Engineer: The target is an ECF subfamily RNA polymerase sigma-70 factor from Bacillaceae.

Target sequence: MSESGLTLSEQFISTELDWLEEVINQHGQMVQRITYTYVKDHATAEDLTQEIFLKVYRKIDSFHFDSSFKTWIYRIAINHCKDYLKSWHYRHVLVNEYKVMHTQGSVANSVSLQAGETAQNEQLVNAVLALPIRYREVIFLFYYEDLSIKMIAKITKSKEGTIKARLNRARKILRKQLEQEGYHERSIEQS

Starting binder: MSKEEEIKELKKEIRKIAKSHNSPIIMFKYLVGMVAIDILLEEKDEEKAVKIAYKLYEKLKKLQ

This is the structural model for those sequences.
């Protein structure tokens, strides 16, 4: 039988591949949702998701069990996205500096408009994506991922009071943007 | 059941539907709706919060 044909190195490789596949199966959709919240388009989010799981694989030996594995993955994912955005902004400043004094093209049209989706769907996506990242992330983690303020504070390395304040500010900003686009009026007047 | 409990149960159902689609558009509709519900609850307008929760639920059921 072929069972005894595996070398120790082949057994280690198979075990590591099984482990990584399991981590991706359990956390892949969560990580993908996180990346999309930060980087605004699906293709970039897919690339970052793969990079994040490679980081998880490389960093697993440094996991100290002083937080849950899920919290640890959240931190890796969020930090990776923020590093990507810092790198993008640095390159954008250098390349576009001679243009920056005049106008600024919006990138909110990257996914929805090219797909031929309705203007209302774009308005909803744009309202959330127009939030500054620190507000957008707390809204996403609190409402979509259903995380406690305490957990969000641990993930973002912030104080709980800061997270509460960011949630309050984010709700006010989003409410005003949606009222200007008519969403709030439709939602409220239906009785 | 109280309106607060009714909203809590509706939020659970709304979340389940939204996450089953894995769609950015549905995710953002869910976020906007949940923020609106919580704003109304902070303003003590539970009756409007329930109506918006049912409306969000119905909208999400109609989406693919």
């Amino acid at each position: 039988m072929s069972e005894s044909g595996l070398t120790l190195s082949e057994q280690f490789i198979s075990t590591e591949l099984d482990w990584l596949e399991e981590v991706i199966n359990q956390h892949g959709q969560m990580v993908q949702r996180i990346t999309y919240t930060y980087v605004k388009d699906h293709a970039t989010a897919e690339d970052l998701t793969q990079e994040i799981f490679l980081k998880v694989y490389r960093k697993i030996d440094s996991f100290h069990f002083d937080s849950s594995f899920k919290t640890w993955i959240y931190r890796i994912a969020i930090n990776h996205c923020k590093d990507y955005l810092k790198s993008w902004h640095y390159r954008h400043v250098l390349v576009n500096e001679y243009k920056v004094m005049h106008t600024q093209g919006s990138v909110a049209n990257s996914v929805s408009l090219q797909a031929g989706e309705t203007a209302q769907n774009e308005q909803l996506v744009n309202a959330v994506l127009a939030l500054p990242i620190r507000y957008r992330e707390v809204i996403f983690l609190f409402y979509y991922e259903d995380l406690s303020i305490k957990m969000i504070a641990k993930i973002t390395k912030s104080k709980e009071g800061t997270i509460k304040a960011r949630l309050n500010r984010a709700r006010k900003i989003l409410r005003k943007q949606l009222e200007q686009e008519g969403y709030h009026e439709r939602s409220i007047e239906q009785s | 059941m109280s309106k607060e409990e009714e909203i809590k149960e509706l939020k659970k159902e709304i979340r389940k539907i939204a996450k089953s689609h894995n769609s950015p558009i549905i995710m953002f509709k869910y976020l906007v709706g949940m923020v609106a519900i919580d704003i109304l609850l902070e303003e003590k307008d539970e009756e409007k919060a329930v109506k918006i929760a049912y409306k969000l639920y119905e909208k999400l059921k109609k989406l693919q």

All structures and binding outcomes here are computed predictions, not measurements.

The first mutant changes binder leucine 31 to lysine and glutamate 42 to glycine. What happens?

Analyst: Leu31 rests against target Ile139, Tyr143 and Tyr144, while Glu42 forms a salt bridge with target Arg171. The mutant ranks worse than the start and has no reliable pose. Burying a charge and losing the bridge could each contribute.

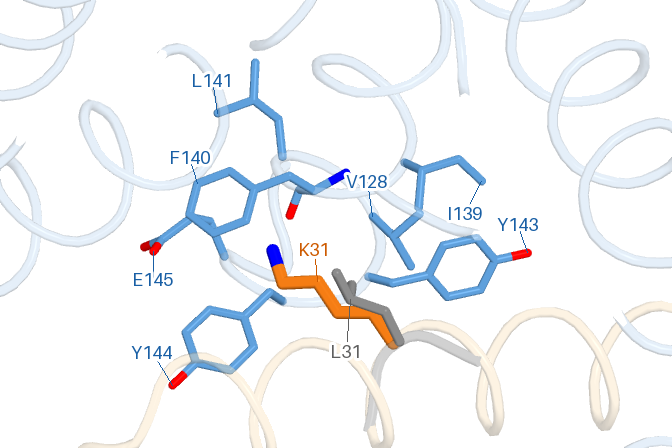
Leucine 31 to lysine, overlaid on the earlier pose near Ile139, Tyr143 and Tyr144, with the old side chain gray, the new one orange and target residues blue. Here and below, any dashes link polar atoms that lie close in one sampled model; the text goes by what most predictions agree on, which may be fewer bonds.

Engineer: What about phenylalanine 28 to alanine with valine 35 to phenylalanine?

Analyst: Phe28 touches target Tyr36, Val125, Val128 and Leu129; Val35 touches target Ile139, Tyr143, Arg171 and Leu174. Predicted binding is reduced, and the binder's placement is uncertain. Alanine may leave a cavity, while the new ring may crowd its neighbors.

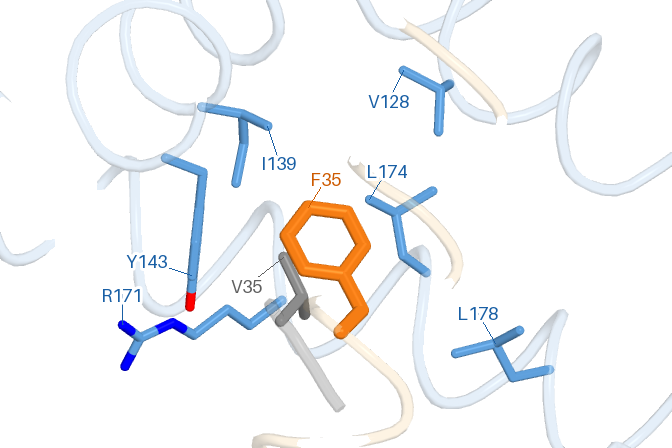
Valine 35 to phenylalanine beside target Ile139, Tyr143 and Leu174.

Engineer: And proline 24 to methionine with leucine 31 to phenylalanine?

Analyst: Pro24 lies against target Tyr36, and Leu31 against Ile139 and the tyrosine pair. This scores below the start, with no dependable model to show which change is responsible.

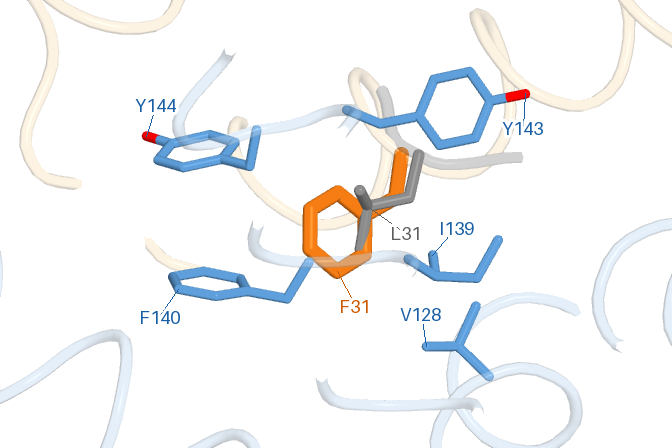
Leucine 31 to phenylalanine near target Ile139, Tyr143 and Tyr144.

Engineer: How does valine 35 to glycine fare?

Analyst: Val35 fills the space between target Ile139, Tyr143 and Leu174. The mutant is inferior by the score and lacks a settled pose. Glycine probably sacrifices hydrophobic packing and loosens the binder's second helix.

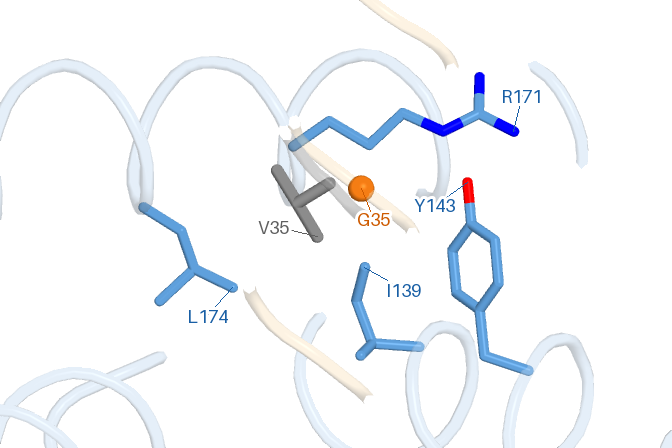
Valine 35 to glycine among target Ile139, Tyr143, Arg171 and Leu174.

Engineer: What does leucine 31 to phenylalanine do alone?

Analyst: Leu31 meets target Ile139, Tyr143 and Tyr144. The change ranks worse than the start even with Pro24 intact. Its contacts are uncertain, but the ring may be too bulky here.

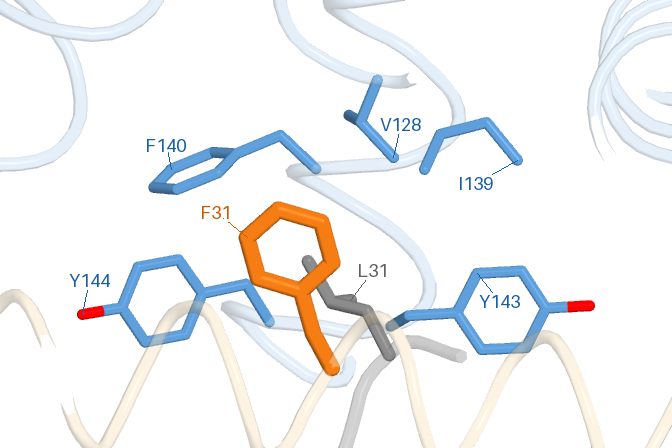
Leucine 31 to phenylalanine beside target Val128, Ile139 and Phe140.

Engineer: And glutamate 42 to leucine?

Analyst: Glu42 pairs with target Arg171. Predicted binding is improved, making this the best design so far. Leu42 leans on Arg171, and binder Asp38 takes over the salt bridge, though binder Leu31 and Val32 lose some packing. Leucine plausibly suits arginine's hydrocarbon stem while Asp38 satisfies its charge.

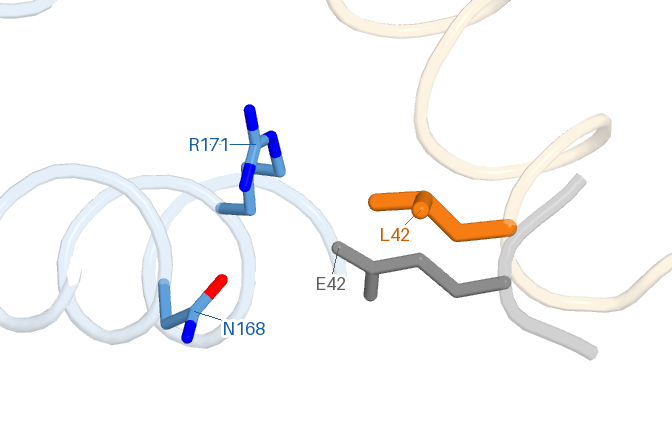
Glutamate 42 to leucine near target Asn168 and Arg171.

Engineer: Keeping Leu42, what about alanine 18 to serine and isoleucine 39 to leucine?

Analyst: Ala18 only grazes target Tyr144, whereas Ile39 lies against target Arg171 and Arg175. The pair scores below the best design so far. With no trustworthy pose, the cause stays open.

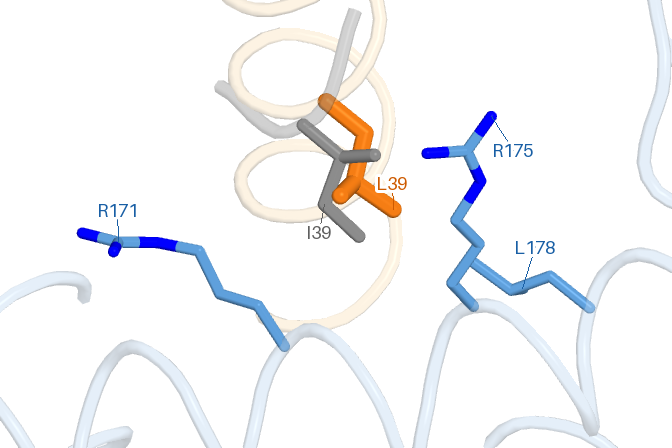
Isoleucine 39 to leucine beside target Arg171, Arg175 and Leu178.

Engineer: Suppose isoleucine 39 to leucine comes with lysine 55 to glutamate?

Analyst: Ile39 meets those same arginines, and Lys55, on the third helix, has no consistent target partner. This ranks worse and cannot be placed reliably. The shared change suggests isoleucine's shape matters, although neither mutant isolates it.

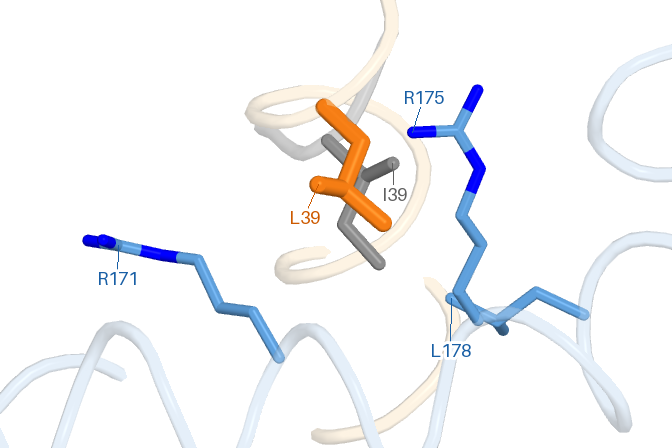
Isoleucine 39 to leucine near target Arg171 and Arg175.

Engineer: What happens with leucine 42 to valine?

Analyst: Leu42 rests on target Arg171. Valine is inferior by the score. It makes no lasting target contact, although binder Ala36 now touches target Leu178. Valine is probably too short to reach the arginine.

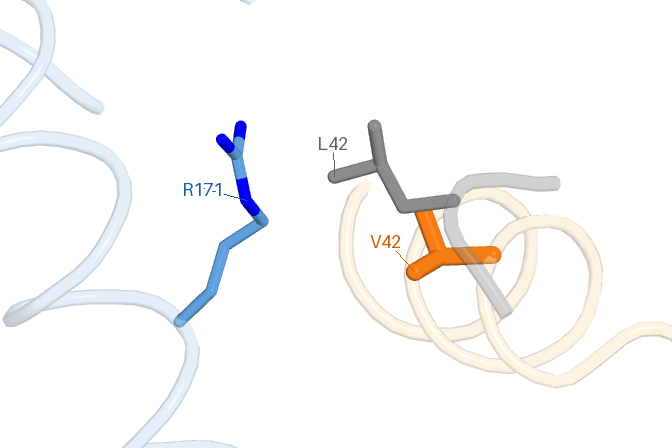
Leucine 42 to valine with target Arg171.

Engineer: And glutamate 43 to arginine?

Analyst: Glu43 forms a salt bridge with target Arg175. Predicted binding is greatly reduced, and no convincing pose emerges. Reversing the charge likely turns attraction into repulsion.

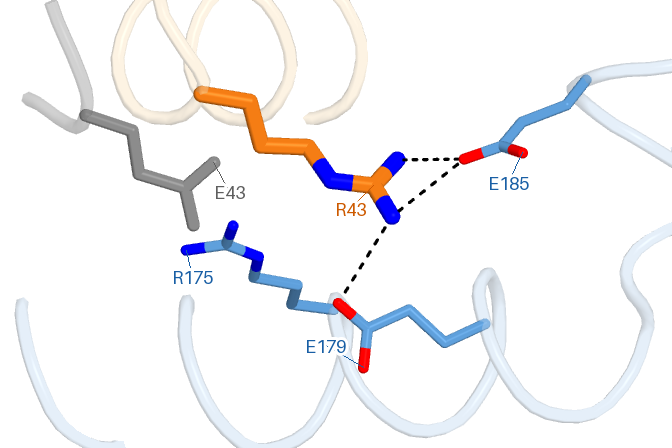
Glutamate 43 to arginine near target Arg175, Glu179 and Glu185.

Engineer: How about valine 35 to asparagine with isoleucine 39 to leucine?

Analyst: Val35 sits against target Ile139, Tyr143 and Leu174, and Ile39 against Arg171 and Arg175. This scores far below the best design so far, with its placement unresolved. The drop exceeds those of the other Leu39 mutants, suggesting that a polar amide suits this hydrophobic patch poorly.

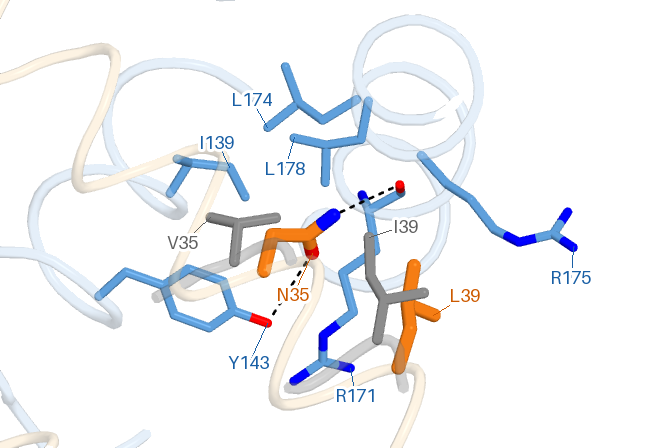
Valine 35 to asparagine and isoleucine 39 to leucine near target Ile139, Tyr143, Leu174 and Arg175.

Engineer: What of valine 32 to asparagine with aspartate 38 to asparagine?

Analyst: Val32 touches target Leu124. Asp38 lies against target Tyr143, hydrogen bonds to it and pairs with Arg171. The mutant ranks far worse, without a credible pose. Added polarity near Leu124, the lost charge, or both could explain it.

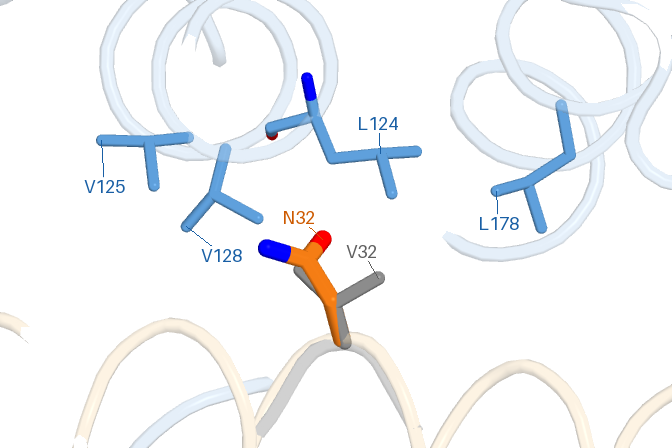
Valine 32 to asparagine, overlaid on the earlier pose near target Leu124, Val125 and Leu178.

Engineer: And arginine 15 to glutamine with lysine 19 to arginine?

Analyst: On the first helix, Arg15 touches target Asp146, while Lys19 rests on target Tyr144 and hydrogen bonds to its backbone. Predicted binding is reduced. Gln15 only brushes the target. Arg19 adds a hydrogen bond to the backbone of target Glu145 but sits near the target's positive Arg33, and binder Asp38 loses its salt bridge. These costs may outweigh the new bond and some extra packing by binder Leu31.

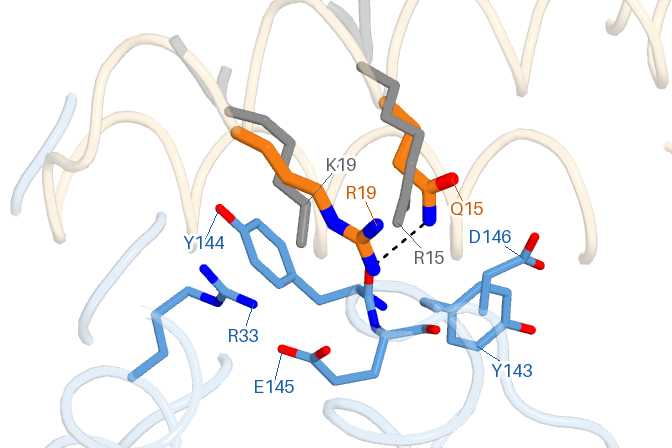
Arginine 15 to glutamine and lysine 19 to arginine near target Arg33, Tyr144, Glu145 and Asp146.

Engineer: What follows from aspartate 38 to glutamate with lysine 55 to tyrosine?

Analyst: Asp38 engages target Tyr143 and Arg171, while Lys55 has no regular partner. The pair is inferior by the score, and its contacts are uncertain. Glutamate keeps the charge, so its length may be the problem, though the tyrosine could also contribute.

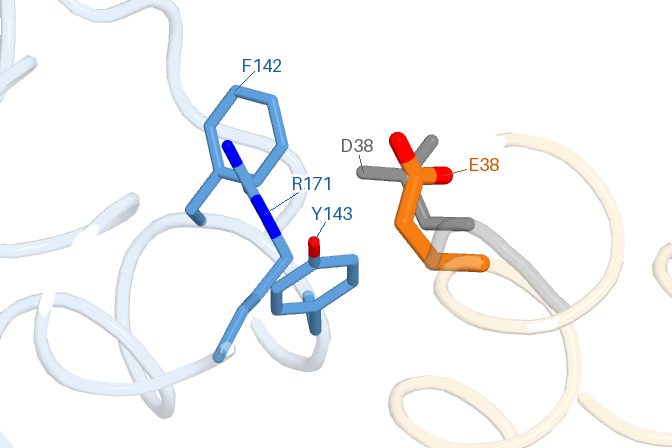
Aspartate 38 to glutamate beside target Phe142, Tyr143 and Arg171.

Engineer: How about leucine 31 to isoleucine with lysine 55 to glutamine?

Analyst: Leu31 currently touches target Ile139 and Tyr143, and Lys55 remains unengaged. This scores above the best design so far, so both changes stay. Ile31 meets target Tyr144, while Gln55 touches target Glu189 and hydrogen bonds to the backbone of Ile188 and Glu189. Binder Val32 regains target Leu178, though Asp38 loses its salt bridge. Either the altered branching or the new hydrogen bonds could account for the gain.

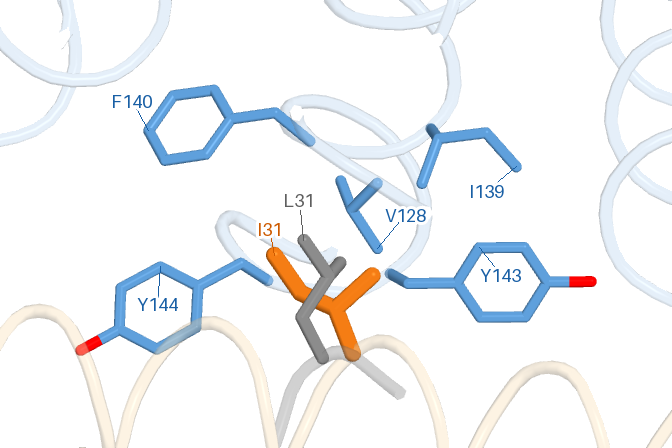
Leucine 31 to isoleucine among target Ile139, Phe140, Tyr143 and Tyr144.

Engineer: And valine 32 to alanine?

Analyst: Val32 contacts target Leu124 and Leu178. Predicted binding is greatly improved, and the change is kept. The binder shifts, placing Ala32 against target Leu124 and Val125. Binder Asn22 reaches target Gln29, Ala36 meets Leu178, and Asp38 pairs with Arg171 again. Binder Phe28 loses target Val125, and Gln55 its bond to Ile188. The smaller nonpolar side chain probably lets the helix seat more snugly.

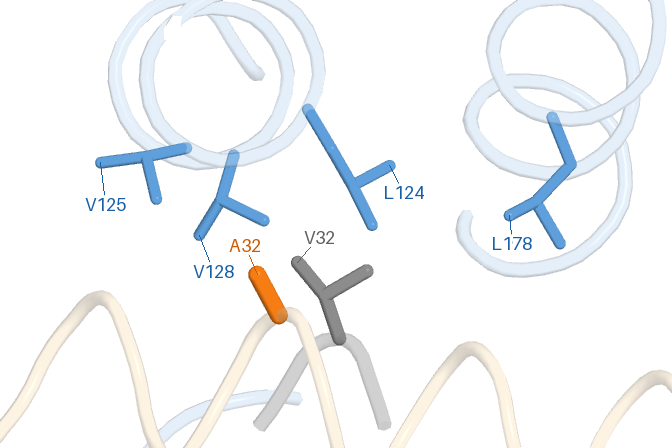
Valine 32 to alanine beside target Leu124, Val125, Val128 and Leu178.

Engineer: Which design is best overall?

Analyst: The one combining leucine 31 to isoleucine, valine 32 to alanine, glutamate 42 to leucine and lysine 55 to glutamine. It ranks far better than the start, with a confidently modeled interface.

Final binder: MSKEEEIKELKKEIRKIAKSHNSPIIMFKYIAGMVAIDILLLEKDEEKAVKIAYQLYEKLKKLQ

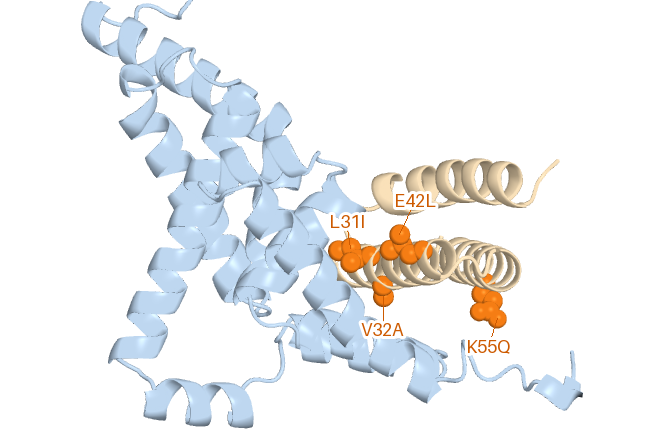
The final complex, with the target pale blue, the binder pale orange and side chains that differ from the start as orange spheres.

Engineer: What does this target want from a binder?

Analyst: The predictions favor a second helix with closely fitted nonpolar side chains: aromatic Phe28 against target Val128 and Leu129, branched Ile31 against Phe140 and Tyr144, small Ala32 against Leu124 and Val125, compact Val35 against Ile139, Tyr143 and Leu174, and Ile39 along Arg171 and Arg175.

Around that core they favor complementary charges, with binder Asp38 and Glu43 facing those arginines, and binder Arg15 and Lys19 facing target Asp146. Leu42 and Gln55 have no steady contacts in the final model, so their roles are less clear.

The predictions argue against an aromatic ring at binder position 31, glycine at 35 and especially a positive charge at 43. Less directly, the paired changes warn against polar side chains at 31, 32 or 35, leucine at 39, and replacing Asp38.